The starting design was an antibody Fv modelled against the molybdopterin biosynthesis protein MoeB from Alienimonas, possibly just one domain of it. All structures and binding changes described here came from computer prediction, with nothing measured in the lab.

Target sequence: MTPALVLLALVPMPAPPAADTPTPRGHTTAEPAQIAVWVNAGTATLVDVRETDEWEDGHLRAATLVPLSELGAKTNDPAWVADLKRRVPTDRPVYTHCKSGGRCVMAAEPLRELGYDVRPMKEGYVDLLAAGYERDEN

Starting heavy chain (HC) and light chain (LC), each numbered sequentially: VH: QVQLVQSGAEVKKPGSSVKVSCKTSGGTFDDYDINWVRQAPGQGPEWMGRVIGDSGTTNYAQKFQGRITITADKSTSTAYMELSSLTSEDTAIYYCARAGLKSADKSLDYWGQGTLVTVSS VL: QSVLTQPPSASGTPGQRVTISCSGSSSKTRLKFVNWYQHLPGTAPKLLMSSDNSRASGVPARFSGSKSGTSASLAISGLRSEDEADYYCASYEPRGFIDVFGGGTKLTVL

Modelled complex:
Amino acid sequence: MTPALVLLALVPMPAPPAADTPTPRGHTTAEPAQIAVWVNAGTATLVDVRETDEWEDGHLRAATLVPLSELGAKTNDPAWVADLKRRVPTDRPVYTHCKSGGRCVMAAEPLRELGYDVRPMKEGYVDLLAAGYERDEN
Amino acid sequence: QVQLVQSGAEVKKPGSSVKVSCKTSGGTFDDYDINWVRQAPGQGPEWMGRVIGDSGTTNYAQKFQGRITITADKSTSTAYMELSSLTSEDTAIYYCARAGLKSADKSLDYWGQGTLVTVSS
Amino acid sequence: QSVLTQPPSASGTPGQRVTISCSGSSSKTRLKFVNWYQHLPGTAPKLLMSSDNSRASGVPARFSGSKSGTSASLAISGLRSEDEADYYCASYEPRGFIDVFGGGTKLTVL
């Protein structure tokens, strides 16, 4: 056994607060730069709720696609739910984004019913690019 | 001064289709869903479906699935509702109405003037 | 498609209080968000209440709303002749992203 392993166990990963403090419209007040830190640390998941064609036109490298249309149609399909939970873990907050901050709020309740801690972002795809989020090389 | 202006009344034969337009002004089209609600004589309103202005994503009431197509043209701030395979039971006043894209309650805060569609043989 | 149940009619005299109920078509259906509309014949419906109990802009304080699980209620106090109209409830269901309307209540002011 080495001292280096003990020292690594004492450094906590940066993590989101246990409770969100959302705006009246349901958006998180967390800053995009701070959310990026949590997503990169693996203590939060970033979910893009835009449709597949919008994703194919360009998407954030750190995001996982969960289209709003699938949330409307497929939450009663156990195979779809099992695949979702494999790609989007239930043990950490989920930050949702879309084009303009509306669809990410619509997505929240279906995801919460599946057991997720959902924190919708007011910033859309273009806003997140401007804030320094990286585009995937699609 | 938000305004929704619908196309004029239509008389249709059974089996045909109708397409009603809804031009919006006084707001940013991408901030709203455009919903379609009809009311037949002696009946309550029926929500038919919506289109999300910024993406074109639609949600349809099950009763109309397969007969309804709702679209949006962002360049003209206009939504359209097309209903096919008309019967006399589709005779109604058709309204468009908007809800805030970010609203949780999807309340319909502004309505068009209505378009009477009469289906007669 | 589900429909919300309302009494088909209600009546009152000027100055009285009247209530209009709205319930889910299934006895187990919980109402998530309830909105109320006033409909004067020959005009478009008008938003009266949103989110169960929030009055729309310009709506007098004598209109109030409440919700309890599977049902909702609109109350009109200080009834006036101009309140004679059809009243509809609607409920948005976020699961499936659908909206449904009640059958309506015709309010007569005697």

HC CDR-H2 lay against the target's Lys99, Ser100, Arg103 and Met106, with CDR-H3 beside target Gly101 and Gly102. LC Phe97 rested on a largely nonpolar helical patch, while LC Lys32 and Arg95 paired with target Glu109 and Glu113, respectively.

The first trial was HC D54E + L101T. Asp54 had hydrogen-bonded to target Lys99 and Ser100 and formed a salt bridge with Arg103, while Leu101 lay against target Gly102. The modelled interaction got weaker. Glu54 kept the salt bridge but lost the backbone bond to Lys99, and the shorter Thr101 only grazed Gly102. Either loss could have been responsible.

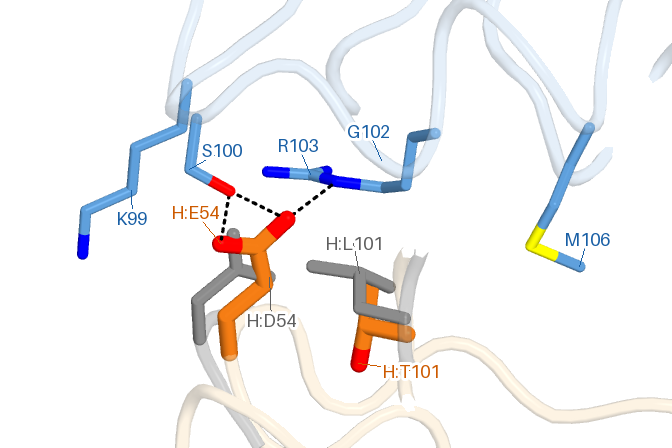
HC D54E + L101T near target Lys99, Ser100, Gly102 and Arg103, with old side chains gray, new ones orange and target residues blue. Only one of the repeated predictions is pictured each time, with dashes for its possible hydrogen bonds; the text goes by what most predictions agree on, which may be fewer bonds.

Trial 2 made HC T57W in CDR-H2, where threonine had hardly reached target Glu51 and Arg103. Computed binding went up, and this became the best design so far. The pose shifted, and Trp57 hydrogen-bonded to target Glu51 while packing against it, Leu68, Arg103 and Met106. The large indole probably filled unused space, outweighing the loss of HC Asp54's salt bridge.

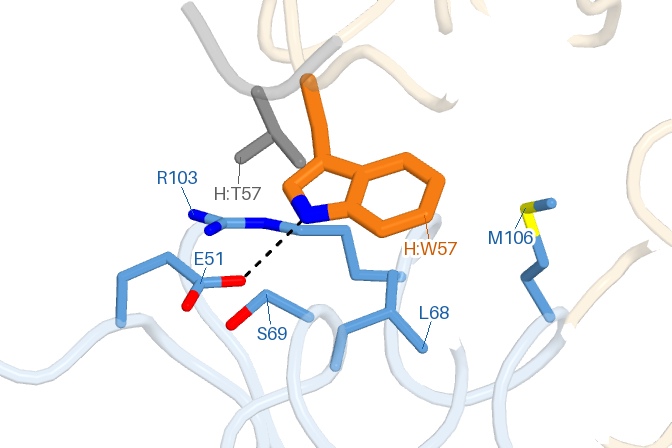
HC T57W with target Glu51, Leu68, Arg103 and Met106.

Trial 3 combined HC R50Y + LC G96N. Arg50 had leaned on target Met106, and Gly96 had shared a backbone hydrogen bond with target Leu71. The modelled interaction became much weaker. In a shifted pose, Tyr50 only brushed Met106 and Asn96 held no steady contact, though their separate costs were unknown.

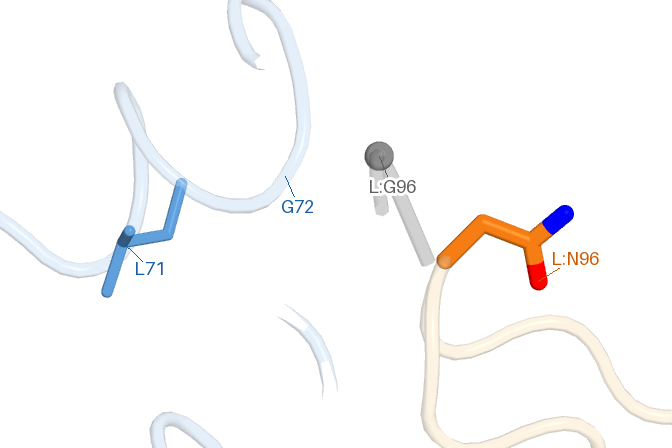
LC G96N beside target Leu71 and Gly72.

In trial 4, HC D54N replaced an aspartate that was hydrogen-bonded to target Ser100. Computed binding fell. Asn54 kept that bond and added one to the backbone of target Gly102, so the contacts alone did not explain the drop. Negative charge may have mattered near the target's Lys99 and Arg103, even without a direct salt bridge.

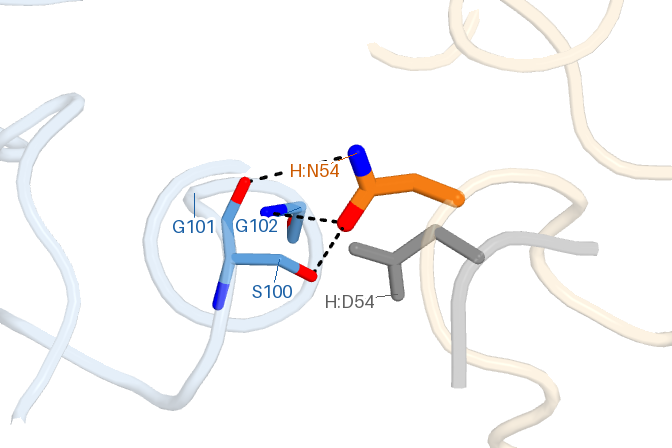
HC D54N with target Ser100, Gly101 and Gly102.

Trial 5 introduced HC L101M + LC P94G + R95S. Leu101 had touched target Gly102, Pro94 had covered Glu109, Pro110 and Glu113, and Arg95 had met Thr75 and Glu113. Computed binding dropped sharply, and the antibody could not be placed reliably. Trading a rigid proline and a long cationic side chain for small residues may have loosened CDR-L3, but no substitution was isolated.

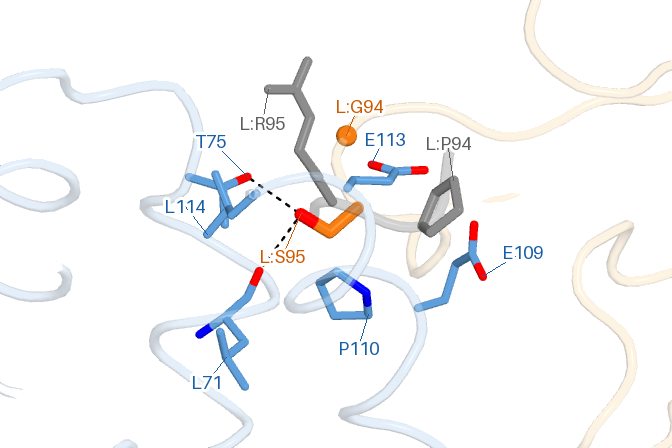
LC P94G + R95S near target Thr75, Glu109, Pro110 and Glu113.

Trial 6 brought HC S55N + LC G96Y + F97W. Ser55 had rested on target Arg103, Gly96 had bonded to Leu71, and Phe97 had covered Leu68, Leu71, Gly72, Met106 and Pro110. The modelled interaction got stronger, and all three were carried forward. In the shifted pose, Trp97 covered the same patch and added a hydrogen bond to the backbone of target Met106. Asn55 bonded to target Glu54, and HC Asp54 regained its salt bridge, while Tyr96 had no lasting contact. This trial alone could not divide the credit.

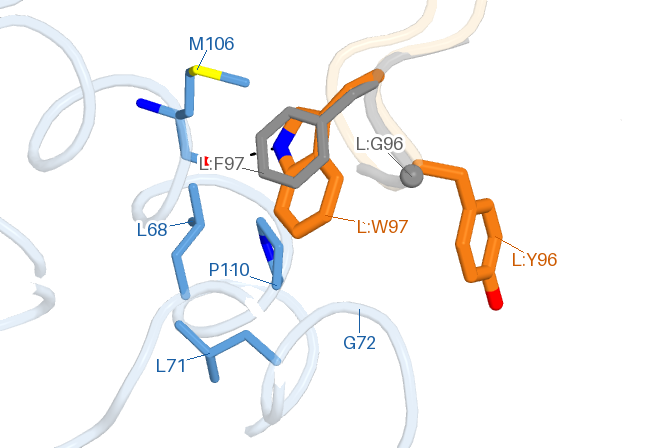
LC G96Y + F97W near target Leu68, Leu71, Met106 and Pro110, with the old binder laid onto the new pose.

Trial 7 tested LC R95N. Arg95 had now been hydrogen-bonded to target Thr75, stretched along Glu109, Pro110 and Glu113, and salt-bridged to the last of these. Computed binding went down. Asn95 touched only Glu113, probably lacking both the reach and the charge for this acidic helix.

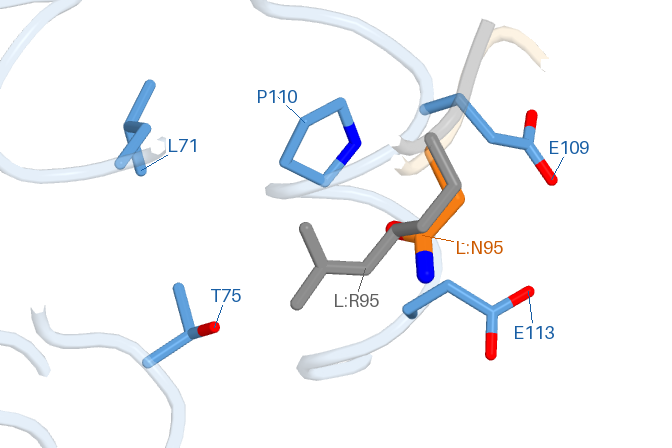
LC R95N with target Thr75, Glu109, Pro110 and Glu113.

Trial 8 paired HC N55S + LC R95I, removing Asn55's bond to target Glu54 and the same arginine. Computed binding stayed about level, and the best design so far was kept. Ile95 packed against target Glu109 and Glu113, Ser55 made little contact, and HC Trp57 regained a bond to target Glu51 that it had lost in trial 6. Both substitutions may have been harmless, or a gain may have offset a loss.

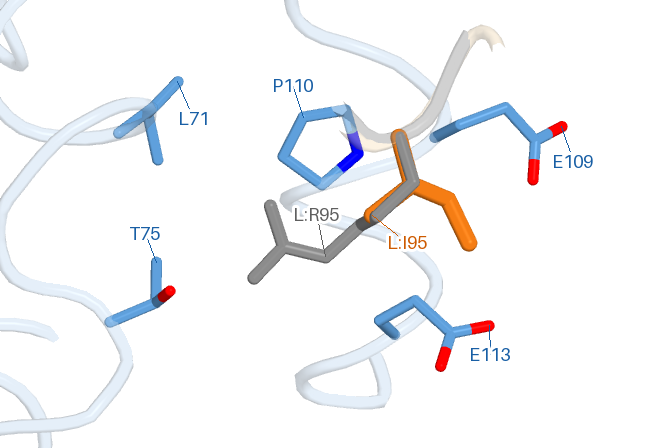
LC R95I with target Glu109, Pro110 and Glu113.

In trial 9, LC W97F restored phenylalanine where tryptophan had covered the nonpolar patch and bonded to target Met106. The modelled interaction weakened greatly. Phe97 touched the same residues but had no ring NH to donate a hydrogen bond. This single substitution suggested that the indole's bond, perhaps with its larger surface, was central in this design.

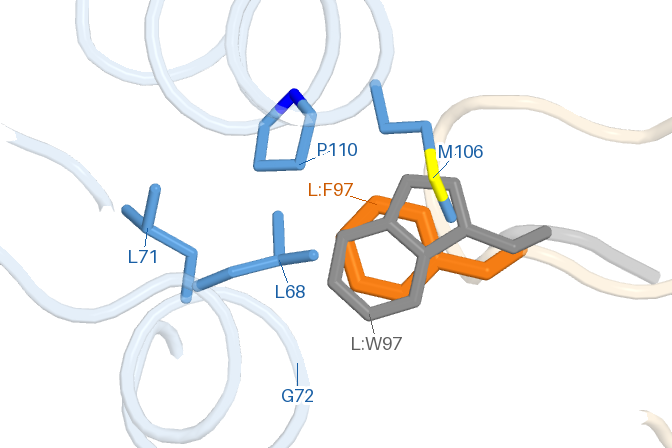
LC W97F against target Leu68, Leu71, Gly72, Met106 and Pro110.

Trial 10, LC W97T, put a small polar residue in place of that same tryptophan. Computed binding fell steeply, with no trustworthy pose. Threonine was presumably too short to cover the patch or reach the backbone of target Met106.

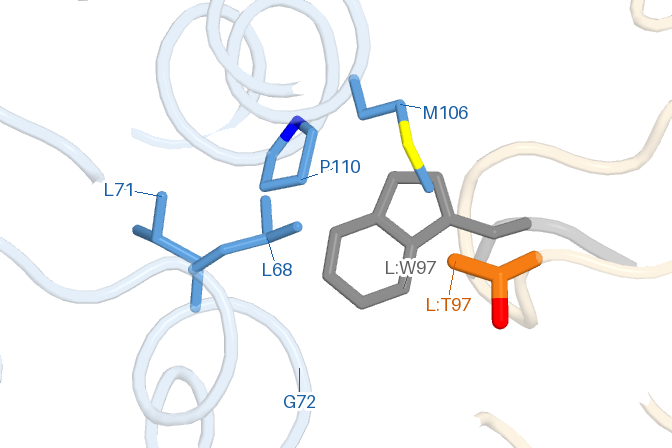
LC W97T near target Leu68, Leu71, Met106 and Pro110, with the variant laid onto the earlier pose.

Trial 11 made LC R95F, replacing the arginine that linked target Thr75 and Glu113. The modelled interaction got weaker. Phe95 still lay along target Glu109, Pro110 and Glu113 but made neither polar link, suggesting that bulk alone did not replace arginine.

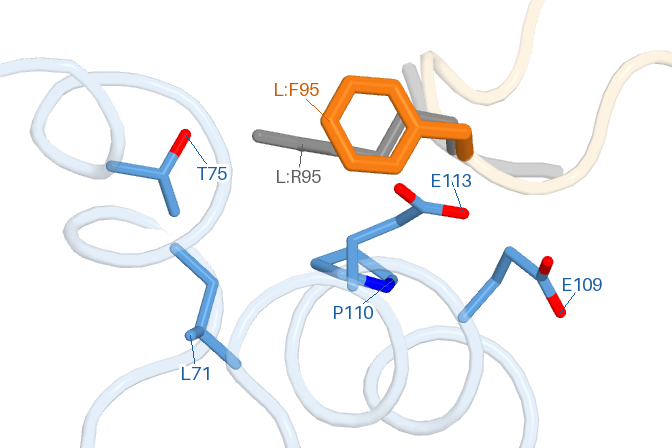
LC R95F with target Thr75, Glu109, Pro110 and Glu113.

Trial 12 turned to CDR-L1 with LC K32N, where lysine had formed a salt bridge with target Glu109. Computed binding declined. The shorter, neutral Asn32 found no steady partner, which again suggested a preference for positive charge facing this helix.

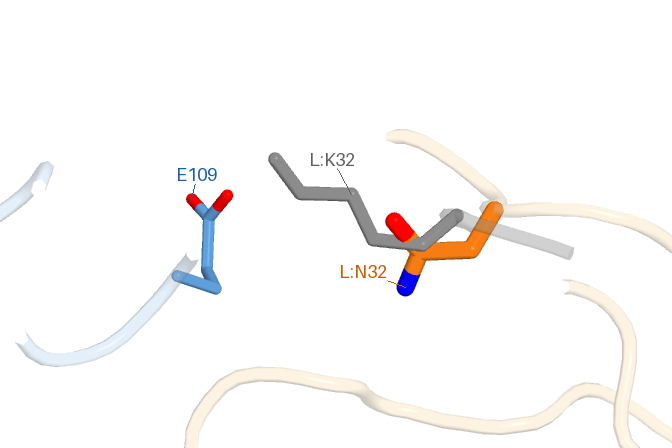
LC K32N beside target Glu109.

Trial 13 combined HC A104E + LC Y92P + W97D. Ala104 had touched target Arg25, Tyr92 had grazed Met106, and Trp97 had occupied the nonpolar patch. The modelled interaction was far weaker, and no dependable pose emerged. Given trials 9 and 10, losing the tryptophan was probably enough, leaving the other substitutions' effects unknown.

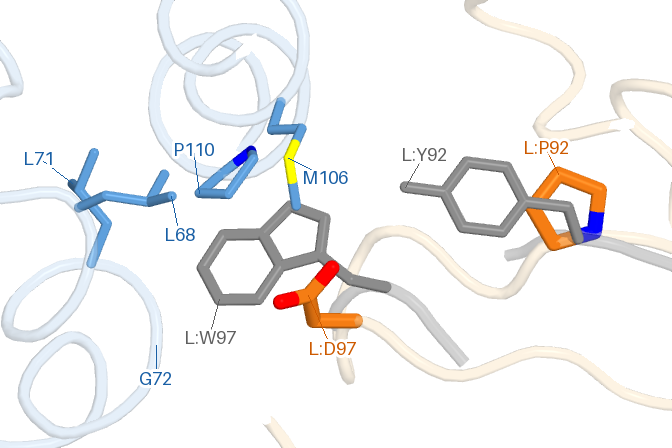
LC Y92P + W97D near target Leu68, Leu71, Met106 and Pro110, with the variant laid onto the earlier pose.

Trial 14 made HC I52L + N55S. Ile52 had contacted target Arg103 and Met106, and Asn55 had met Glu54 and Arg103. Computed binding rose, giving a new best design so far. Leu52 touched only Arg103, and Ser55 hardly engaged the target. However, HC Trp57 recovered its bond to target Glu51 and its packing on Arg103, while HC Asp54 settled against Ser100 and lost its salt bridge. The pair may have helped by letting neighbouring residues sit better.

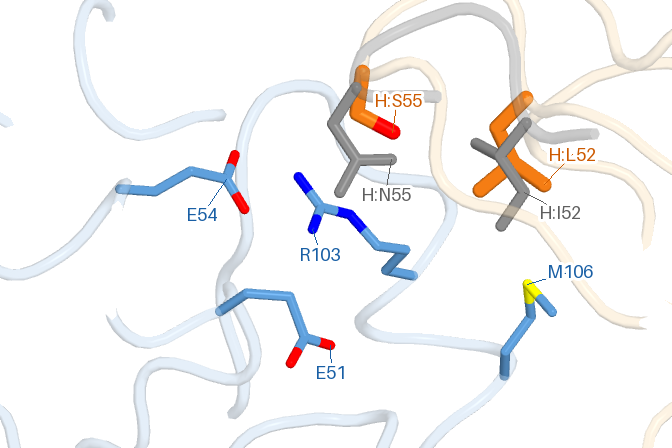
HC I52L + N55S with target Glu51, Glu54, Arg103 and Met106.

Trial 15 tried HC L52M + S55T, where leucine had rested on target Arg103 and serine had skimmed Glu54 and Arg103. Computed binding went down. Met52 also reached target Met106, and Thr55 packed against Lys99 and Arg103, but HC Asp54 and Leu101 lost their packing on target Ser100 and Gly102. The added bulk may have displaced these contacts.

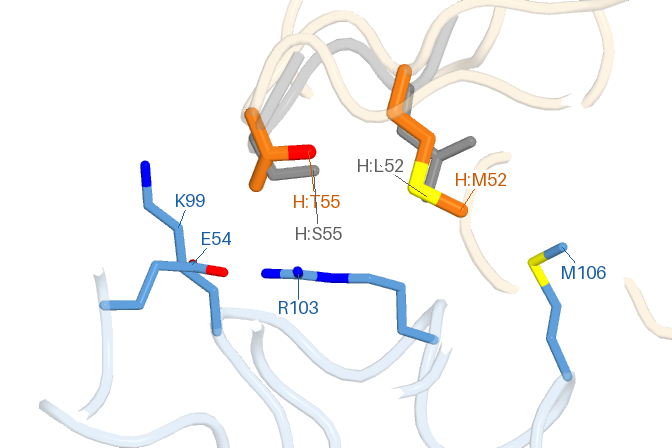
HC L52M + S55T with target Lys99, Arg103 and Met106.

Trial 16 was HC D54S + S55R. Asp54 had bonded to target Lys99 and Ser100, while Ser55 had sat loosely near Glu54 and Arg103. The modelled interaction got much weaker, leaving the pose uncertain. Removing an acid and adding a base beside the target's Lys99 and Arg103 plausibly caused repulsion.

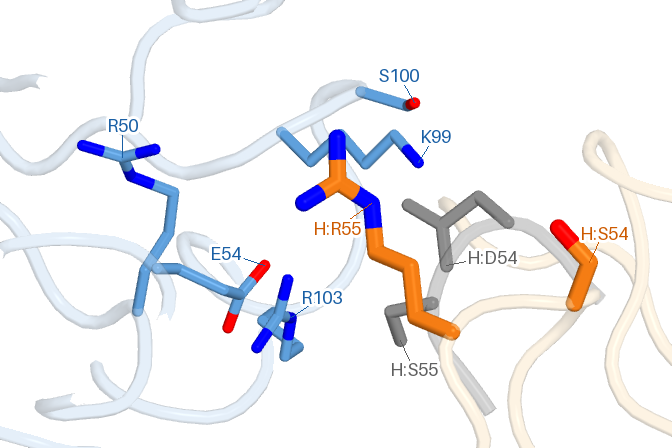
HC D54S + S55R near target Glu54, Lys99, Ser100 and Arg103, with the variant laid onto the earlier pose.

The best design overall came from trial 14 and differed from the start by HC I52L + T57W + LC G96Y + F97W. Its interface was predicted confidently, and its computed binding was far stronger than the starting design's.

Final sequences: VH: QVQLVQSGAEVKKPGSSVKVSCKTSGGTFDDYDINWVRQAPGQGPEWMGRVLGDSGWTNYAQKFQGRITITADKSTSTAYMELSSLTSEDTAIYYCARAGLKSADKSLDYWGQGTLVTVSS VL: QSVLTQPPSASGTPGQRVTISCSGSSSKTRLKFVNWYQHLPGTAPKLLMSSDNSRASGVPARFSGSKSGTSASLAISGLRSEDEADYYCASYEPRYWIDVFGGGTKLTVL

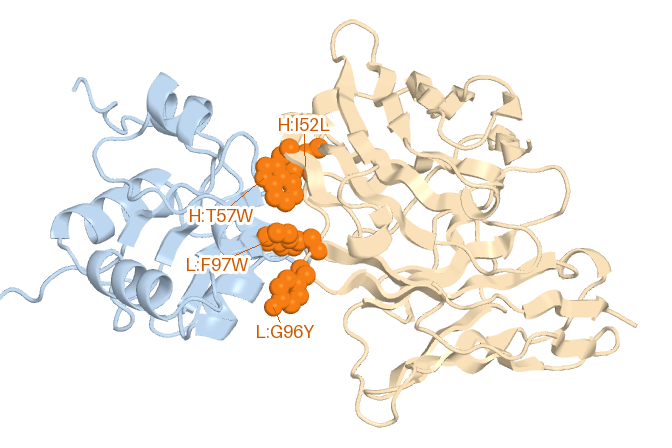
The final complex, with the target pale blue, the binder pale orange and side chains that differ from the start as orange spheres.

The predictions favored two tryptophans that each combined broad packing with a hydrogen bond. LC Trp97 covered the target's Leu68, Leu71, Gly72, Met106 and Pro110, and HC Trp57 reached its Glu51, Leu68 and Arg103. They also favored matching local charge, with aspartate at HC 54 beside the target's basic stretch, and LC Arg95 and Lys32 facing its acidic helix, although the lysine's salt bridge was not seen in the final model. HC Leu52 and a small Ser55 did best as a pair. The changes to avoid were shrinking LC 97, neutralizing those charged positions and, less certainly, adding bulk or positive charge at HC 55.